Biochemist: How does a nanobody grip a surface where greasy side chains lie right beside charged ones? That is the problem at this largely helical site on an ArsR family transcriptional regulator from Thermoprotei.

The target sequence is: MRATWRSLPLHVVILELVEMKGGSLTDRELYESVRAVYDISYTEMLKALMKLELQGKLKVSTAKEGTLIVELLQNK

The starting nanobody is: QVQLVESGGGLVQAGGSLRLSCAASRRTSSIIQTAWFRQAPGKEREFVAKIYRILGTTTYGDSVKGRFTISRDNAEYLVYLQMDSLKPEDTAVYYCAAGVIILDGNILSFKEYWGQGTQVTVSS

Predicted structure:
Amino acid sequence: MRATWRSLPLHVVILELVEMKGGSLTDRELYESVRAVYDISYTEMLKALMKLELQGKLKVSTAKEGTLIVELLQNK
Amino acid sequence: QVQLVESGGGLVQAGGSLRLSCAASRRTSSIIQTAWFRQAPGKEREFVAKIYRILGTTTYGDSVKGRFTISRDNAEYLVYLQMDSLKPEDTAVYYCAAGVIILDGNILSFKEYWGQGTQVTVSS
């Protein structure tokens, strides 16, 4: 296994990308980064975000014109 | 560039314990997972354990489950492998490896980096 040993799950990469962007980014920015690698729909990404929010790892809030702000929660 | 340095190897009697450490250079935000592998003479490199940086989720190879524990320091430069109930079969060079995300514009890629290894010898 080269760069990923077994797998590199979507939810792990989402968290790392949000941190790499300083702890927050928009849903659009996030989707553009993950769509090509994971071959997922926007809805599938939203489901992953909802799971992470329920687990206390992210906060997802609404900004203007329906844009979502995805923020990493601080226990890291 | 990420540089990894293992430490804590040595000689120990069967049934004993050792704690390995993996220190990473200061490229902390891009490391997403850290793992331990081992290679005994004449054998292929074997997966031992890994830990995800943010989630903290751990995974173990079948041969070490229940005996080895991977953990990380809050400073994020250190990952440990606690090895208990050691057996002669655990004798190997132990390597630390880091999985790294690289985001270049919109292009996401993954890389891995390896340490030089530390020898663990378990005598009967």

Structural biologist: Every structure and binding outcome here is a prediction from a modelled interface, with nothing measured. Numbering runs sequentially along each chain, without an antibody scheme. Each substitution is made in the baseline, the best nanobody so far.

Biochemist: In CDR3, A97 rests against target W5. Does the A97F variant still hold onto the target as well as before?

Structural biologist: Yes, about as well, by prediction, so the baseline stays. F97 still meets W5 and binder L103 gains target L17, but binder Q33 and A35 lose their packing against W5, and binder E112 its hydrogen bond to it. The ring may simply trade one set of contacts for another.

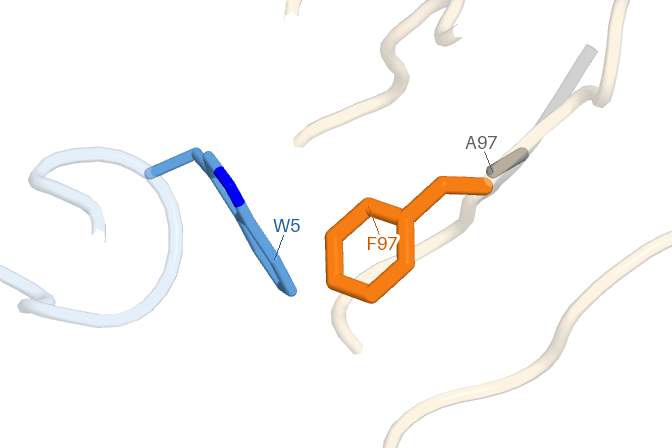
A97F beside target W5, with the old side chain gray, the new one orange and target residues blue. Each close-up shows one of several predicted models, with close polar atoms joined by dashes; the text goes by what most predictions agree on, which may be fewer bonds.

Biochemist: I54 in CDR2 touches target L15, E16 and E19. Would I54L be a stronger or a weaker candidate?

Structural biologist: Stronger, the prediction suggests, and this variant becomes the baseline. Leucine keeps the same partners, while binder E112 gains packing and a salt bridge with target R6. Moving the side chain's branch away from the backbone may ease the fit, though the local contacts don't explain the gain.

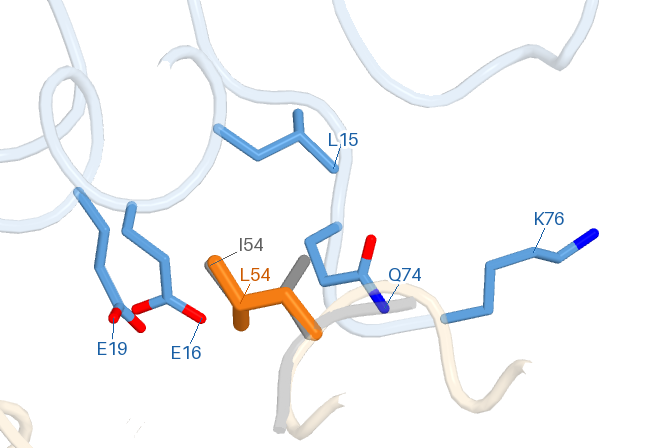
I54L with target L15, E16 and E19.

Biochemist: E112 in CDR3 now lies against target W5 and R6, pairing with the arginine's charge. Is the E112Q variant a stronger binder than the baseline?

Structural biologist: No, it is predicted to be equivalent, and E112 stays. Neutral glutamine keeps W5 but lets go of R6, so that salt bridge probably adds little.

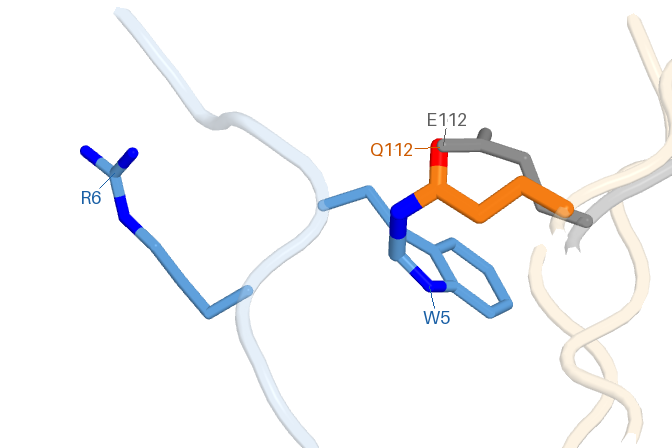
E112Q with target W5 and R6.

Biochemist: L55 in CDR2 sits against target L15 and K57. Is L55F harmful or helpful to the complex?

Structural biologist: Neither; it is computed as roughly neutral and is not kept. The ring retains both partners and reaches target L72, N75 and K76. Binder K50 gains target W5, while binder E112 loses its packing with target R6. Touching more residues need not mean a better fit.

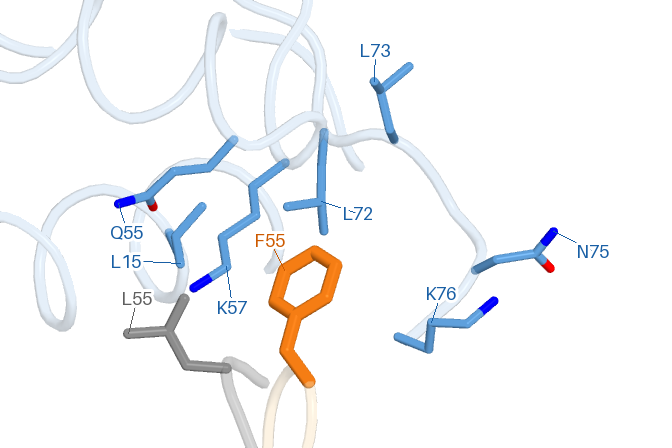
L55F with target L15, K57, L72, N75 and K76.

Biochemist: I32 in CDR1 contacts target L8 and E16. Does the I32K variant hold on as well as the baseline?

Structural biologist: No, it is expected to hold on far less well. The model cannot place this nanobody reliably, so there are no new contacts to interpret. Despite the nearby glutamate, I suspect a long, charged lysine is costly to bury beside L8.

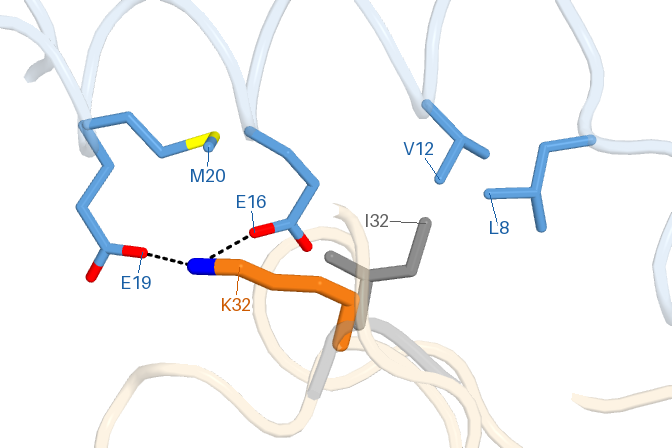
I32K with target L8, V12, E16, E19 and M20.

Biochemist: R53 in CDR2 forms salt bridges with target E16 and E19. Would R53P make a stronger or a weaker candidate?

Structural biologist: Weaker, it seems from the prediction. Proline makes no lasting contact with the target, and packing shifts in the other binder loops. Losing the charge pairing is the likely cost, though proline may also distort the loop.

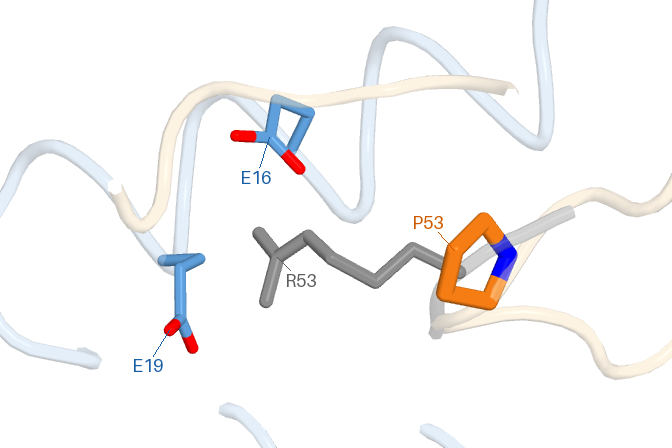
R53P with target E16 and E19.

Biochemist: Next door, binder L54 lies along target L15, E16 and E19. Is the L54F variant a stronger binder than the baseline?

Structural biologist: No, it is predicted to be weaker. Phenylalanine keeps L15 and E19, reaches target L72, and swaps packing against E16 for a backbone hydrogen bond. The flat ring may follow this helix less snugly than leucine does.

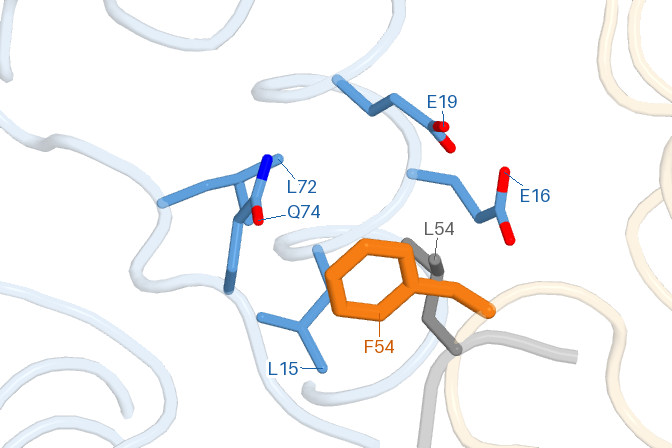
L54F with target L15, E16, E19 and L72.

Biochemist: L108 in CDR3 leans on target L17 and V37. Is L108F harmful or helpful?

Structural biologist: Neither; the modelled effect is roughly neutral, so leucine stays. The ring adds target V13, S33 and Y38, while binder I101 loses V13 and binder L103 gains target M20. There seems to be room for bulk, but little reward.

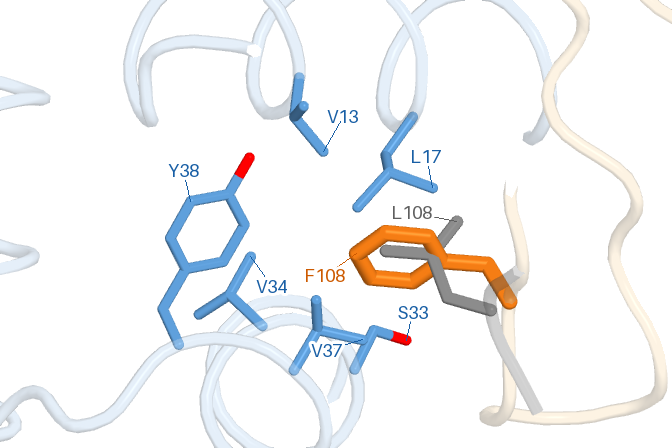
L108F with target V13, L17, S33, V37 and Y38.

Biochemist: In CDR2, L54 still meets target L15, E16 and E19. Does the L54R variant hold onto the target as well?

Structural biologist: No, its predicted hold is weaker. Arginine touches target L15 and L72, but loses both glutamates and forms no salt bridge. This position seems to suit a compact hydrophobic group against their carbon stems more than an opposite charge.

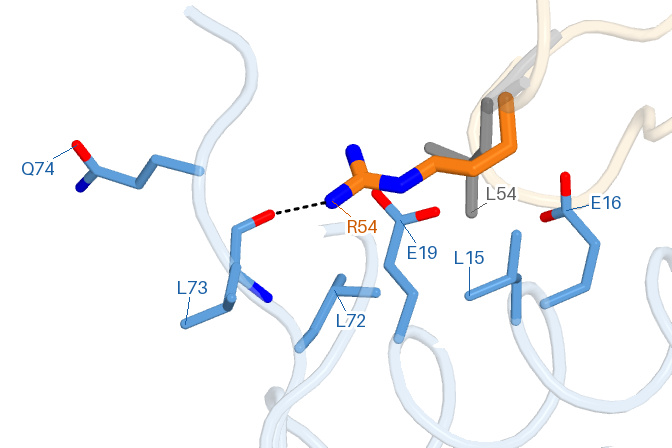
L54R with target L15, E16, E19 and L72.

Biochemist: I32 in CDR1 touches target L8 and E16. Would I32V be a stronger or a weaker candidate?

Structural biologist: Stronger, by prediction, and it joins I54L in the baseline. Valine keeps both partners, although binder E112 loses its packing and salt bridge with target R6. The contacts don't explain the gain; perhaps the smaller side chain relieves crowding.

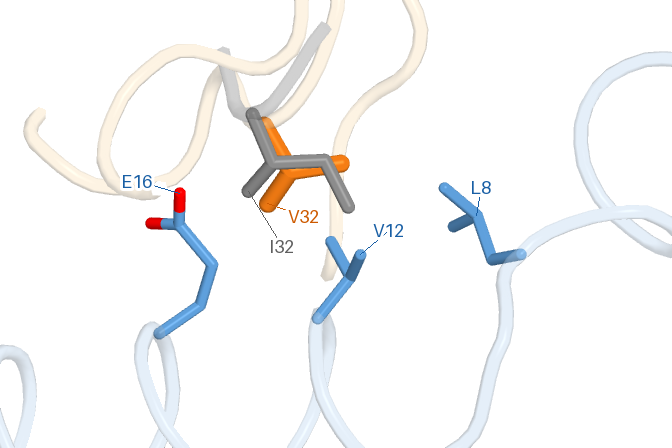
I32V with target L8, V12 and E16.

Biochemist: G99 in CDR3 has no consistent partner on the target. Is the G99M variant a stronger binder than the baseline?

Structural biologist: Yes, it is computed to be stronger and is carried forward. Methionine reaches target W5, R6 and L8. Binder E112 regains its salt bridge with R6, while binder F110 loses target V37. The flexible, nonpolar chain probably fills space that glycine leaves empty.

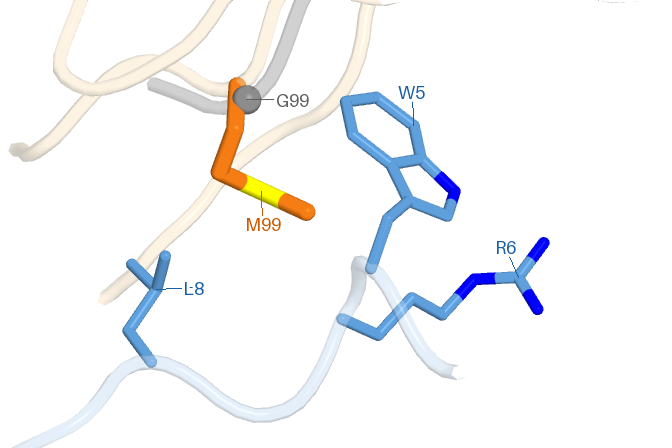
G99M with target W5, R6 and L8.

Biochemist: F110 in CDR3 now rests on target L8 and V13. Is F110L harmful or helpful?

Structural biologist: Harmful, in the model. Leucine keeps L8 but loses V13, suggesting that the ring's reach is needed to span this hydrophobic patch.

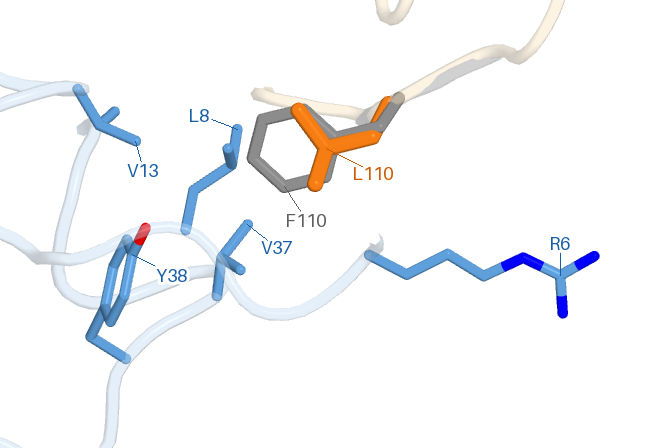
F110L with target L8, V13 and V37.

Biochemist: N106 in CDR3 only grazes target E32 and S33. Does the N106G variant hold on as well as before?

Structural biologist: Yes, about as well, the prediction says, and the baseline is unchanged. Glycine gives up those faint contacts, which presumably contribute little.

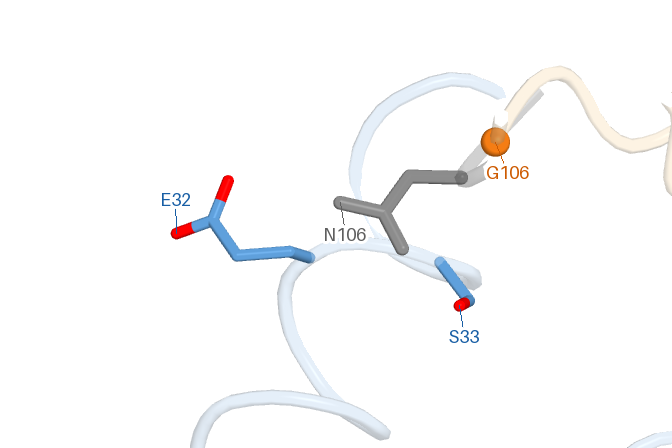
N106G with target E32 and S33.

Biochemist: Y52 in CDR2 covers target P9 and V12. Would Y52D be a stronger or a weaker candidate?

Structural biologist: Far weaker, by prediction. Aspartate merely brushes V12, and binder Q33 loses its hydrogen bond to the backbone of target W5. A short, charged group is probably a poor replacement for a ring on this nonpolar surface.

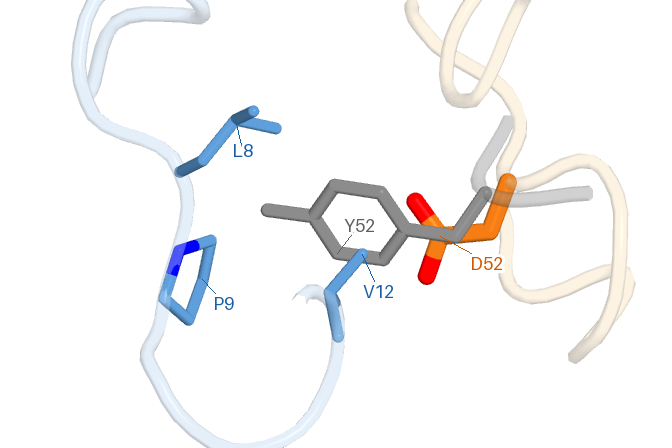
Y52D with target L8, P9 and V12.

Biochemist: L55 in CDR2 still contacts target L15 and K57. Is the L55W variant a stronger binder than the baseline?

Structural biologist: No, it is expected to be weaker. Tryptophan adds target L72 and N75, but binder Y52 loses target P9. Phenylalanine is tolerated in an earlier baseline, so the indole's extra bulk may be enough to nudge the loop aside.

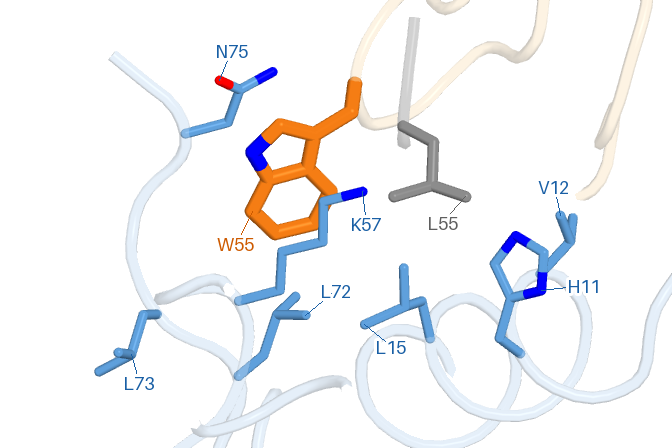
L55W with target L15, K57, L72 and N75.

Biochemist: For that same leucine against target L15 and K57, is L55S harmful or helpful?

Structural biologist: Harmful, as modelled. Serine holds neither partner, and binder Y52 again loses target P9. Serine is probably too small and polar to cover this surface.

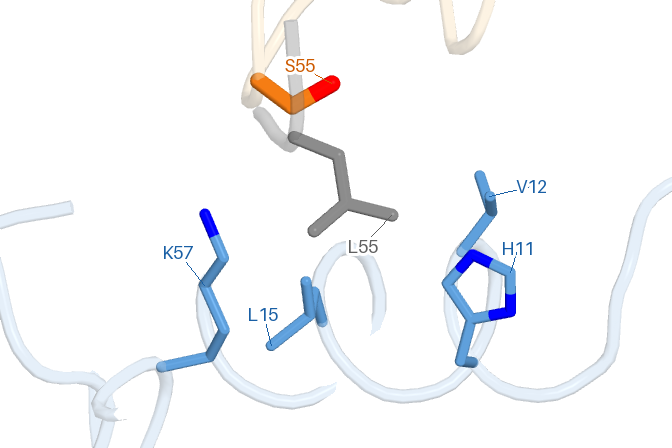
L55S with target H11, V12, L15 and K57.

Biochemist: Which design comes out best overall?

Structural biologist: I32V+I54L+G99M, which is predicted to bind far better than the start, with moderate confidence in its modelled interface.

Its sequence is: QVQLVESGGGLVQAGGSLRLSCAASRRTSSIVQTAWFRQAPGKEREFVAKIYRLLGTTTYGDSVKGRFTISRDNAEYLVYLQMDSLKPEDTAVYYCAAMVIILDGNILSFKEYWGQGTQVTVSS

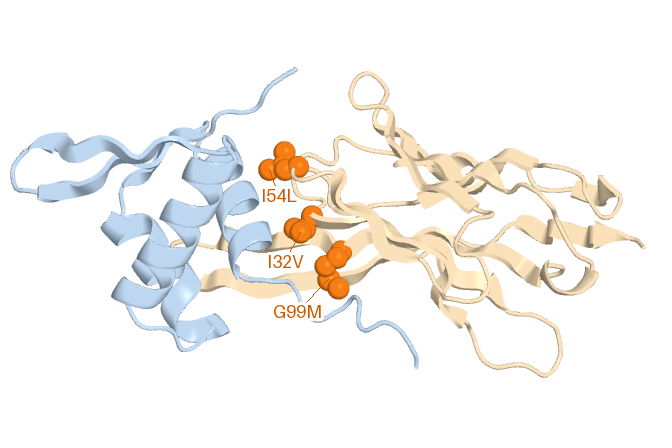
The whole final complex, with the target pale blue, the binder pale orange and the side chains that differ from the start as orange spheres.

Biochemist: So what does this target want from a binder?

Structural biologist: The predictions favor nonpolar side chains sized to fit: binder V32 against target L8 and E16, binder M99 along target W5, R6 and L8, and binder L54 against target L15, E16 and E19. They favor keeping the rings of binder Y52, over target P9 and V12, and binder F110, across target L8 and V13. Binder position 55 takes leucine or phenylalanine, and positive charge is favored at binder R53, facing target E16 and E19.

Binder positions 97, 106, 108 and 112 tolerate the substitutions tried, without predicted gain. The predictions argue against lysine at 32, aspartate at 52, proline at 53, phenylalanine or arginine at 54, tryptophan or serine at 55, and shrinking 110 to leucine.